# Reading a minibinder's interface with a Mycobacteriales FMN flavoprotein

The surface covered on this FMN flavoprotein from Mycobacteriales was a set of strands bearing hydrophobic and aromatic side chains, bordered by loops and helices rich in charged residues. A helical minibinder of 78 residues lay across it. All structures here were predictions, and every binding outcome was computed from their interfaces, not measured.

Target sequence: MTDLKMTAAERTEFLGDNHVAIIAIERTDKPPLAVPIWYRLDEAGDIEIWTELGSLKERCIRASGRFSLAVQQETTPYRYVSVGGPASIRESATSADVLPIVRRYVSDDEMDDYLAENYTDKAVLITMRPEVWNSADYSKE

Starting binder: SDAERLVEQYKKALRRRGVDLGENAELIEKFRGYAERIHGALDKSNEDDAAEYLQELVQYLSGNPDAMAAYLYVIHRI

Backbone model:
């Protein structure tokens, strides 16, 4: 049985590919909130997500101070990464702050219209510092 | 309201995907119902109810790939 764990470089490459993640945010005495989310890995190696002040995700992360992401590739070879850690919240994020996340999911020719329709001054940028990793890459099997 | 804004943004996302809003009135009314319940719960600081409603919404949308894809475009609002 081969070791299927990804190296740090392999995790960075996998997370940099075009994936929609599941974010998991703990709640007191309830199952975690687990929903799709757009993300990116920033230049410092931290996970960034975009939401709005007062959103459910923002409130839950503000209460818990942390979250996890899970990303899976279901086509062969199967791969996954999960990563979690403490999160910080920056209010009043600019459109330039959210653009690096959005450009992973919205095409260049739709970008100006998308941001005009969806970006507001309630934007919140949440950054999670990765501390706990789990991964498998079945191409190593 | 926050719910009305969410519904209007969702309708725009559906149109971007070529979804005919008139032919999908049931989807839009269902989405509106969940948007109202989610934001109503948030207005009362009831994050647990909002989370339950959001997960029900996601389950409903998962049966329709275009409906789910449009939702991802506005996910930042919830």
């Amino acid at each position: 049985m081969t070791d299927l764990k990804m190296t740090a470089a392999e995790r960075t490459e996998f997370l940099g590919d075009n994936h929609v993640a599941i974010i998991a945010i703990e709640r007191t005495d309830k199952p975690p909130l687990a929903v799709p989310i757009w993300y990116r890995l920033d230049e410092a190696g931290d996970i960034e997500i975009w939401t709005e002040l007062g959103s459910l995700k923002e409130r839950c992360i503000r209460a818990s101070g942390r979250f996890s992401l899970a990303v899976q590739q279901e086509t062969t070879p199967y791969r996954y990464v999960s990563v979690g850690g403490p999160a910080s919240i920056r209010e009043s994020a600019t459109s330039a702050d959210v653009l690096p996340i959005v450009r992973r999911y919205v095409s260049d020719d739709e970008m100006d219209d998308y941001l005009a329709e969806n970006y507001t001054d309630k934007a919140v940028l949440i950054t999670m510092r990765p501390e706990v990793w789990n991964s498998a890459d079945y191409s190593k099997e | 309201s926050d719910a009305e804004r969410l519904v209007e943004q969702y309708k725009k996302a559906l149109r971007r995907r070529g979804v005919d809003l008139g032919e999908n009135a049931e989807l839009i009314e269902k989405f509106r119902g969940y948007a109202e319940r989610i934001h109503g719960a948030l207005d009362k600081s009831n994050e647990d109810d909002a989370a339950e409603y959001l997960q029900e919404l996601v389950q409903y949308l998962s049966g329709n790939p275009d409906a789910m894809a449009a939702y991802l475009y506005v996910i930042h609002r919830i």

Binder helices 2 and 3 met the target's Leu56 and Arg59, helix 4 ran past its Trp38 and Trp50, and helix 1 approached its Glu117. Changes always refer to the binder, and each candidate was compared with the parent, the best design up to that point.

## 1. Ala50Met/His76Glu

Ala50 in helix 3 touched target Leu56, while His76 in helix 4 rested against target Trp50, Glu52 and Asn118. Predicted binding was greatly reduced. Glu76 gained a hydrogen bond to the target's Trp38 backbone but lost Asn118, and binder Leu42 lost its hold on target Leu56. Either change could have been responsible.

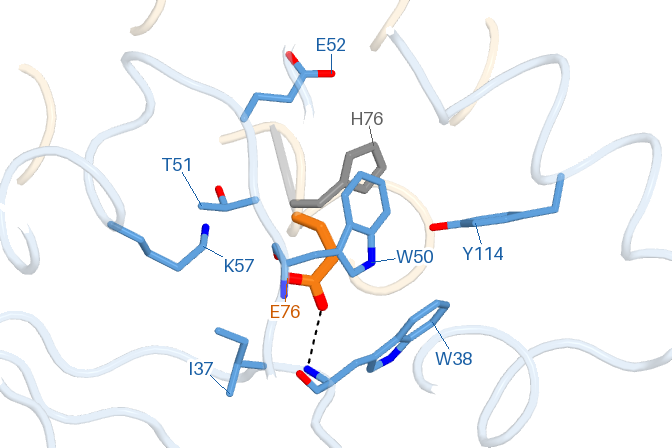
His76Glu near target Trp38, Trp50 and Glu52, with the old side chain gray, the new one orange and target residues blue. Throughout, dashed lines are the polar contacts of just the one model drawn; the text counts only contacts that most of the models share.

## 2. Arg16Lys/Leu54Tyr

Arg16 in helix 1 formed a salt bridge with target Glu117, and Leu54 in helix 3 lay against target Val35 and Leu56. The candidate was predicted to bind worse. Tyr54 kept those contacts and hydrogen-bonded to target Lys57, but the shorter Lys16 hardly reached Glu117. The lost bridge or tyrosine's bulk may explain the decline.

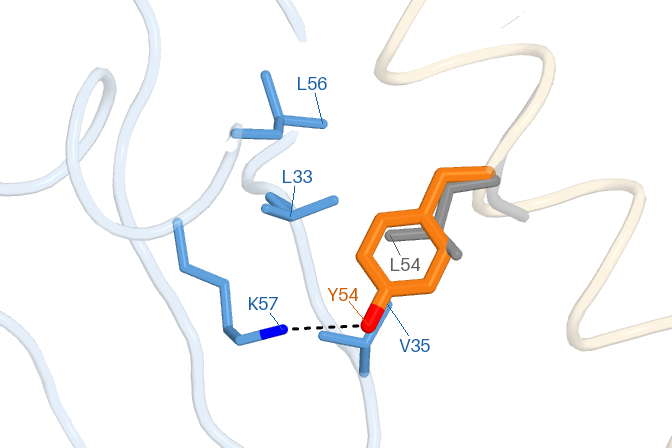
Leu54Tyr among target Leu33, Val35, Leu56 and Lys57.

## 3. Gln9Glu/Lys30Glu

Gln9 in helix 1 hydrogen-bonded to the target's Glu117 backbone; Lys30 in helix 2 had no consistent target partner. Predicted binding was essentially unchanged. Glu9 lost the bond and Glu30 stayed unengaged, suggesting that neither position contributed much.

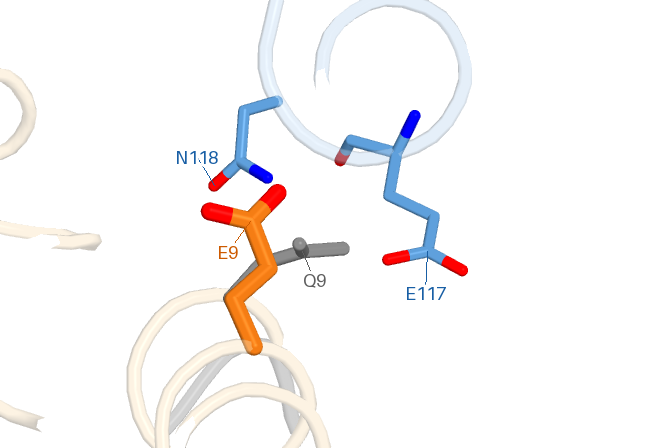
Gln9Glu beside target Glu117 and Asn118.

## 4. Leu42His/Ala50Lys

Leu42 in helix 2 leaned on target Leu56 and Arg59, sharing Leu56 with binder Ala50. The modelled interaction got much weaker. His42 made no lasting contact, and Lys50 brought positive charge near Arg59. Lost packing and repulsion were both plausible causes.

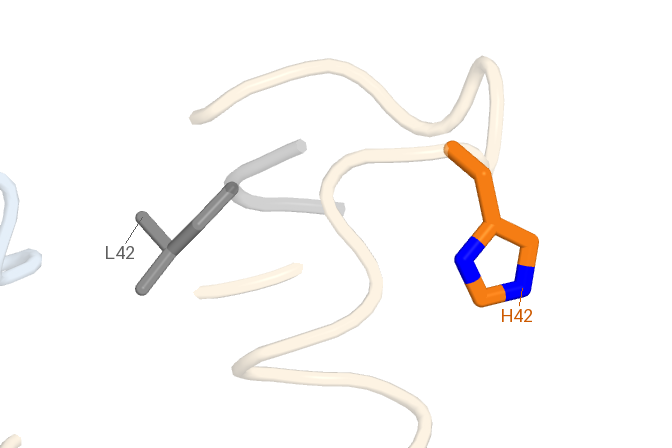
Leu42His, with the old binder superimposed on the new pose.

## 5. Ala50Val/Leu54Thr

Both original residues touched target Leu56, and Leu54 also reached target Val35. This pair was predicted to weaken binding sharply. Val50 retained its contact, but Thr54 only grazed Val35, and binder Leu42 lost its packing. The hydrophobic patch probably fitted less well; β-branched residues also tend to destabilize helices.

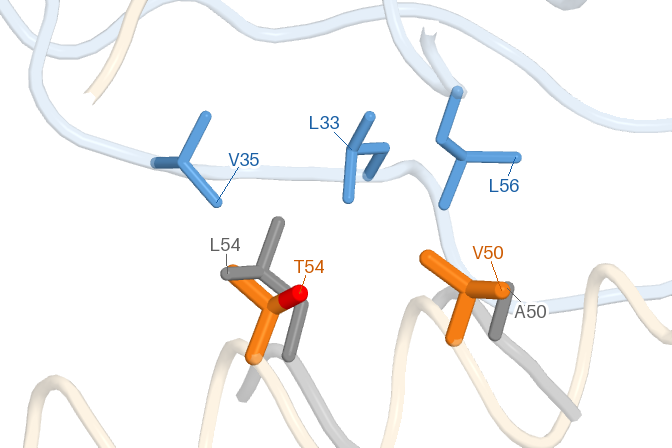
Ala50Val and Leu54Thr near target Leu33, Val35 and Leu56.

## 6. Ala51Ser/Ile78Lys

Ala51 in helix 3 sat against target Arg27, and the terminal Ile78 made backbone hydrogen bonds with target Leu56 and Lys57. Predicted binding was reduced. Ser51 still touched Arg27, while Lys78 bonded only to Lys57. Neighbouring positive charges may have unsettled the terminus, though serine could also have contributed.

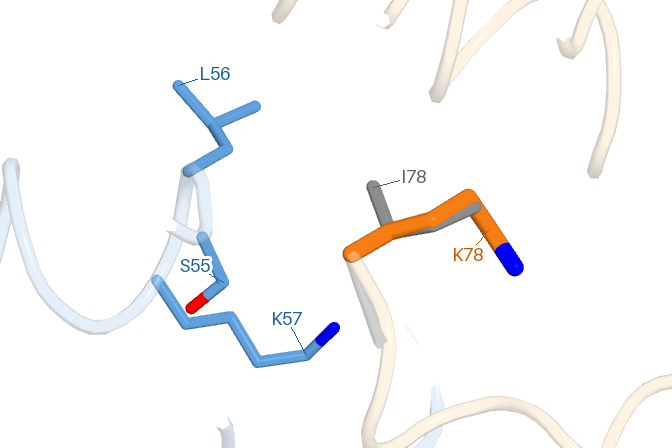
Ile78Lys beside target Ser55, Leu56 and Lys57.

## 7. Tyr73Arg/Ile75Lys

In helix 4, Tyr73 contacted target Trp38, Val106 and Tyr114 and hydrogen-bonded to Glu110, while Ile75 touched target Pro36. The candidate was predicted to bind better and became the parent. Arg73 gave up Val106 but formed a salt bridge with Glu110. Lys75 shifted to target Ile37 and Trp38, and binder Leu72 also reached Trp38. Charge pairing, repacking or both may have helped.

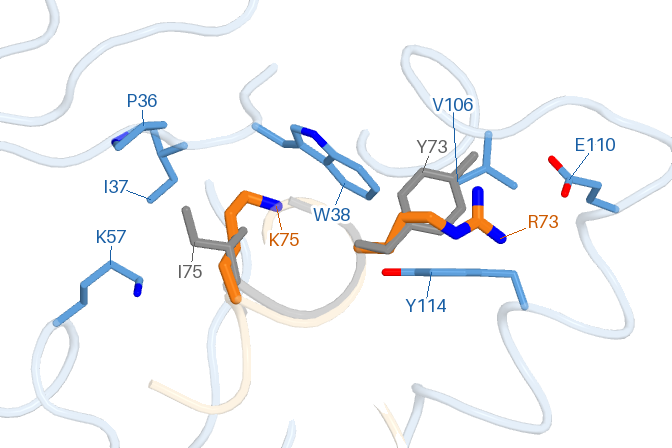
Tyr73Arg and Ile75Lys among target Pro36, Ile37, Trp38, Glu110 and Tyr114.

## 8. Ala50Arg/Ala51Ser

The two alanines touched target Leu56 and Arg27, respectively. Replacing them was predicted to weaken binding greatly. Both contacts survived, but Arg50 approached the like-charged target Arg59, and binder Leu42 lost its contacts. Crowding and repulsion were likely contributors.

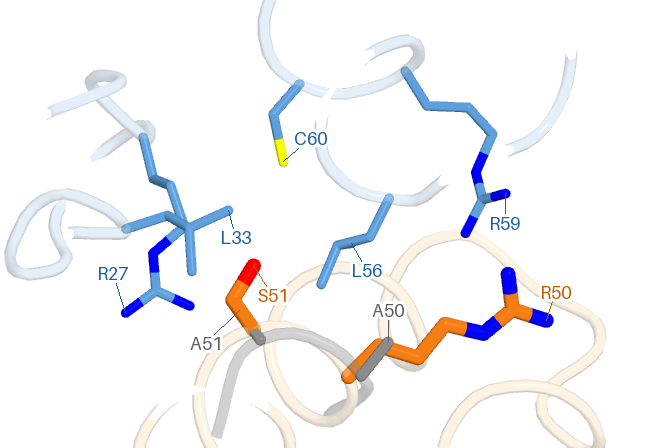
Ala50Arg and Ala51Ser near target Arg27, Leu56 and Arg59.

## 9. Ala51Gln/Gln55Arg

Ala51 met target Arg27; a helical turn away, Gln55 touched target Leu33 and hydrogen-bonded to the Ala34 backbone. The modelled interaction got far weaker. Gln51 made new hydrogen bonds to target Arg27, Pro31 and Pro32, but Arg55 found no stable partner and binder Arg16 lost its salt bridge. The added bonds apparently could not compensate.

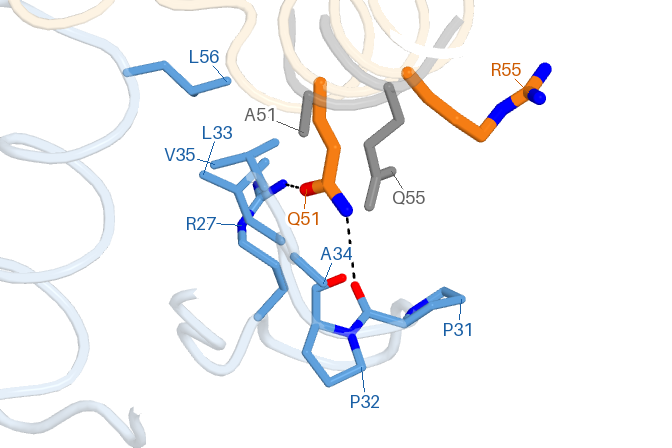
Ala51Gln and Gln55Arg near target Arg27, Pro31, Pro32, Leu33 and Ala34.

## 10. Gln9Phe/Arg77His

Gln9 bonded to the target's Glu117 backbone, while Arg77 in helix 4 paired with target Glu52 and bonded to the Asn118 backbone. Predicted binding stayed about the same. Phe9 only brushed the surface, and His77 hydrogen-bonded to Glu52. A new salt bridge from binder Arg5 to that glutamate may have replaced the lost one.

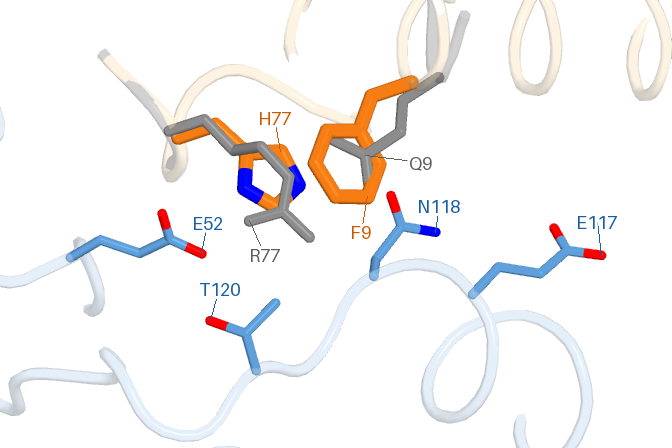
Gln9Phe and Arg77His near target Glu52, Glu117, Asn118 and Thr120.

## 11. Lys75Ile/Arg77Leu

Lys75 lay along target Ile37 and Trp38, and Arg77 bridged to target Glu52. Predicted binding was effectively unchanged. Ile75 returned to target Pro36, Leu77 rested on Glu52, and binder Arg5 again supplied a salt bridge there. Neither original side chain appeared indispensable.

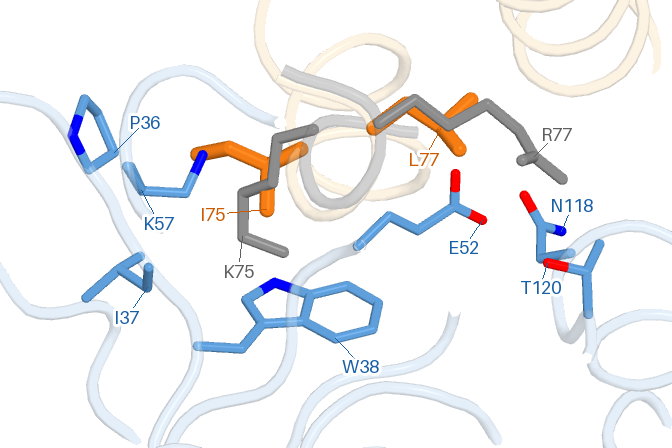
Lys75Ile and Arg77Leu near target Pro36, Ile37, Trp38 and Glu52.

## 12. Lys75Glu/His76Pro

Lys75 touched target Ile37 and Trp38, while His76 contacted target Trp50, Thr51, Glu52 and Asn118. The candidate was predicted to bind about as well as the parent. Glu75 formed a salt bridge with target Lys57. Pro76 preserved the Trp50 contact and backbone bonds to Thr51 and Glu52. Proline usually disrupts helices, but perhaps cost little so near the chain's end.

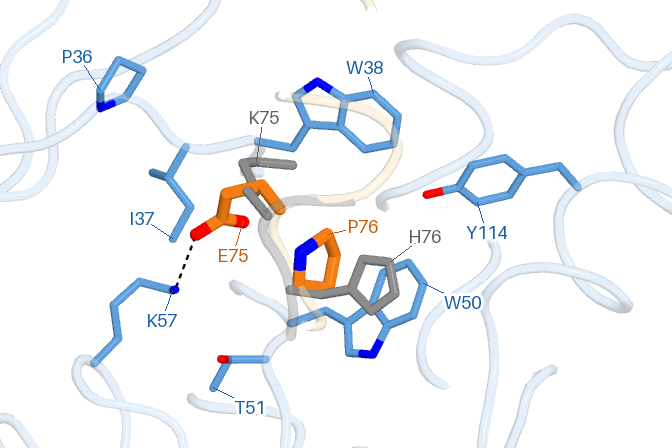
Lys75Glu and His76Pro near target Trp38, Trp50, Thr51 and Lys57.

## 13. Asp48Tyr/Ala51Tyr

Asp48 in helix 3 touched target Lys30 and formed a salt bridge with target Arg27, which binder Ala51 also contacted. Predicted binding was sharply reduced. The binder could not be placed reliably, so no new contacts could explain the result. Removing the charge and adding two large rings may have spoiled the fit.

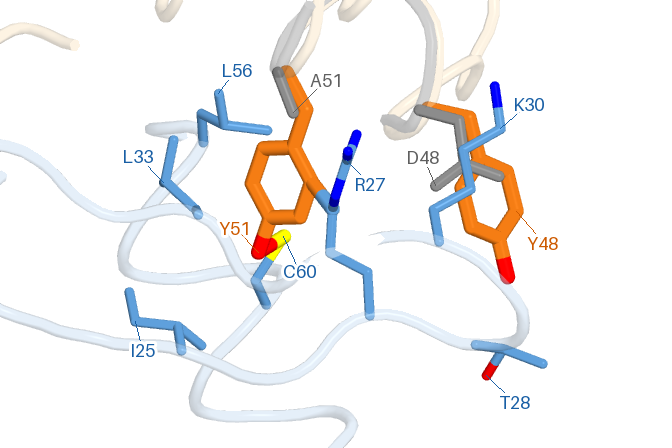
Asp48Tyr and Ala51Tyr with target Arg27, Lys30 and Leu33.

## 14. Glu47Leu/Arg73Ala

Glu47 in helix 3 touched target Leu56 and paired with Arg59; Arg73 lay against target Trp38 and Tyr114 and paired with Glu110. The modelled interaction held about steady. Both salt bridges disappeared, Leu47 kept the packing, and Ala73 retained only a backbone bond to Tyr114. The changes may both have been mild, or may have offset each other.

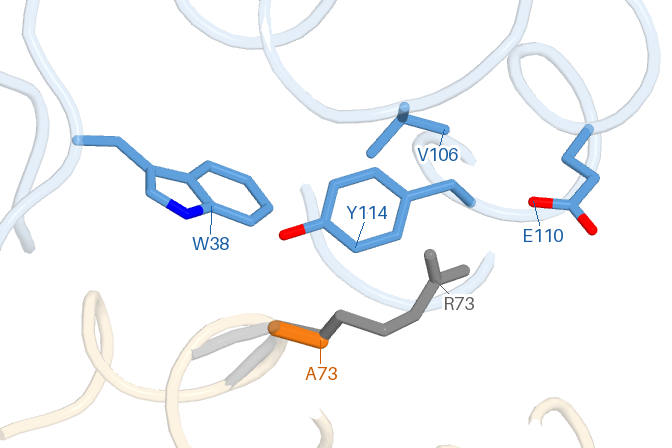
Arg73Ala near target Trp38, Val106, Glu110 and Tyr114.

## 15. Glu47Leu/Lys75Gln

Glu47 contacted target Leu56 and Arg59, while Lys75 touched target Ile37 and Trp38 and bonded through its backbone to Lys57. Predicted binding was improved, and both changes passed into the new parent. Leu47 covered Leu56 and Arg59, and binder Ser45 gained a hydrogen bond to that arginine. Gln75 added a side-chain bond to Lys57, plausibly suiting this positive neighbour better than lysine had, although the changes' effects were not separated.

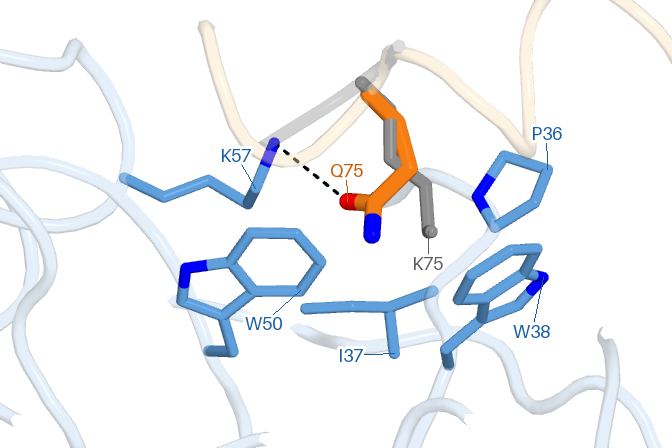
Lys75Gln near target Ile37, Trp38 and Lys57.

## 16. Arg16His/Ser45Glu

Arg16 paired with target Glu117, and the loop residue Ser45 hydrogen-bonded to target Arg59. Predicted binding was about the same. His16 bonded to target Glu110 instead, Glu45 scarcely reached Arg59, and binder Leu42 regained its packing there. Gains and losses may have balanced.

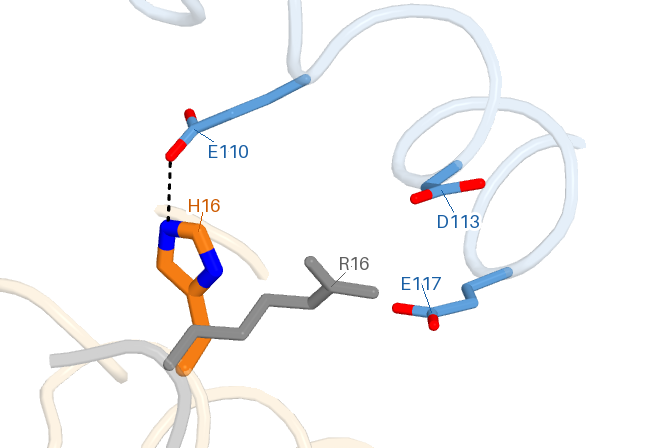
Arg16His near target Glu110, Asp113 and Glu117.

## 17. Met68Val/Gln75Lys

Met68 in helix 4 skimmed target Pro36, and Gln75 bonded to target Lys57. The candidate was predicted to bind worse. Lys75 recovered target Trp38 but lost the side-chain bond, and neither Val68 nor binder Leu72 held Pro36. This fitted a preference for glutamine over lysine, though valine may have shared the cost.

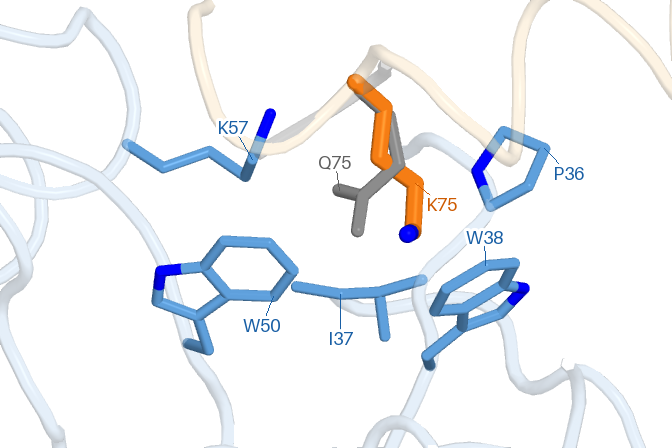
Gln75Lys near target Pro36, Ile37, Trp38 and Lys57.

## 18. Ala50Met/Arg77Tyr

Ala50 touched target Leu56, and Arg77 paired with target Glu52. The modelled interaction got weaker. Tyr77 traded the salt bridge for packing and for hydrogen bonds to target Glu117 and Asn118. Met50 stayed on Leu56 while binder Leu42 again came away, suggesting that the larger side chain displaced it.

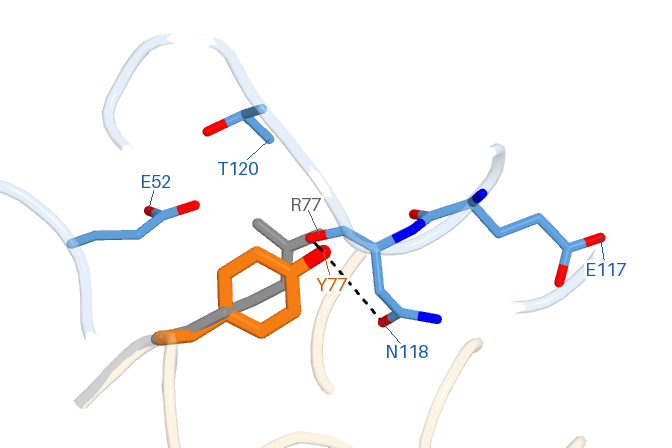
Arg77Tyr near target Glu52, Glu117, Asn118 and Thr120.

## 19. Arg16Lys/Ala50Lys

Arg16 bridged to target Glu117, and Ala50 sat against target Leu56. The candidate was predicted to bind far worse. Lys16 made only marginal contact, Lys50 came close to target Arg59, and binder Leu42 and Ser45 lost their bonds to that arginine. Repulsion and crowding probably contributed, perhaps alongside the lost bridge.

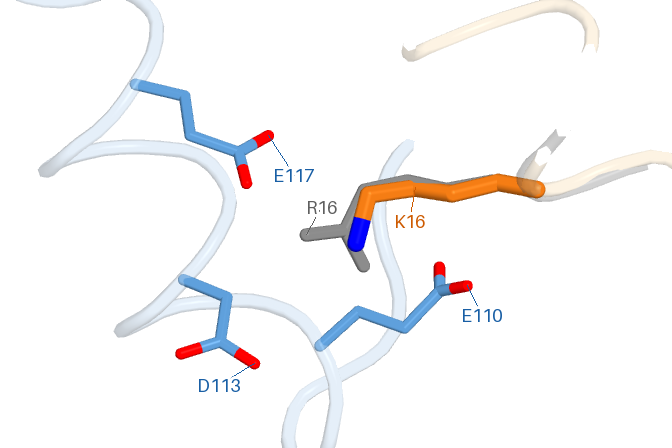
Arg16Lys near target Glu110, Asp113 and Glu117.

## The resulting design

Candidate 15 was the best overall. It differed from the start by Glu47Leu/Tyr73Arg/Ile75Gln and was predicted to bind far better, with a confidently modelled interface.

Final binder: SDAERLVEQYKKALRRRGVDLGENAELIEKFRGYAERIHGALDKSNLDDAAEYLQELVQYLSGNPDAMAAYLRVQHRI

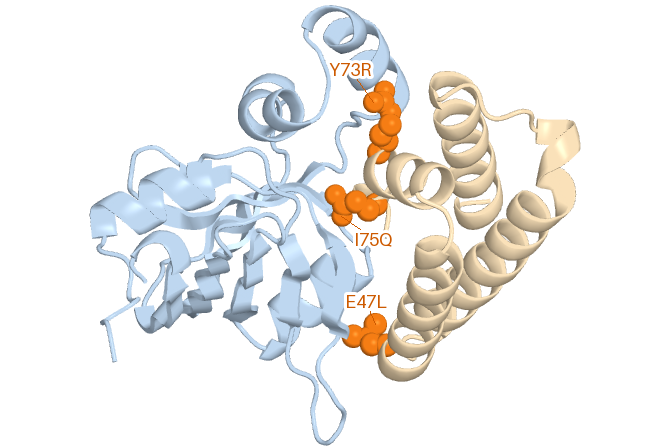
The final complex, with the target pale blue, the binder pale orange and side chains that differ from the start as orange spheres.

## What this target wants from a binder

Because changes came in pairs, preferences at single positions remain inferences. Around target Val35, Leu56 and Arg59, the predictions favored a close hydrophobic fit, with leucines at binder positions 42, 47 and 54 and alanine at 50. Nearby, they favored keeping the binder's acidic Asp48 and small Ala51 against target Arg27, and its Gln55 as a hydrogen-bond partner for the target's Ala34 backbone.

In helix 4, the favored design placed hydrophobic Leu72 on target Val20, Pro36 and Trp38, positive Arg73 beside target Glu110, and neutral, polar Gln75 beside target Lys57. Backbone bonds from binder positions 76 and 78 secured the chain's end. Positions 9 and 77 appeared more tolerant.

The predictions argued most consistently against enlarging binder position 50: every such candidate fared worse and separated binder Leu42 from target Leu56. They also argued against positive charge at that position, larger residues at 51, and giving up the leucines at 42 and 54, even when a candidate offered new hydrogen bonds in return.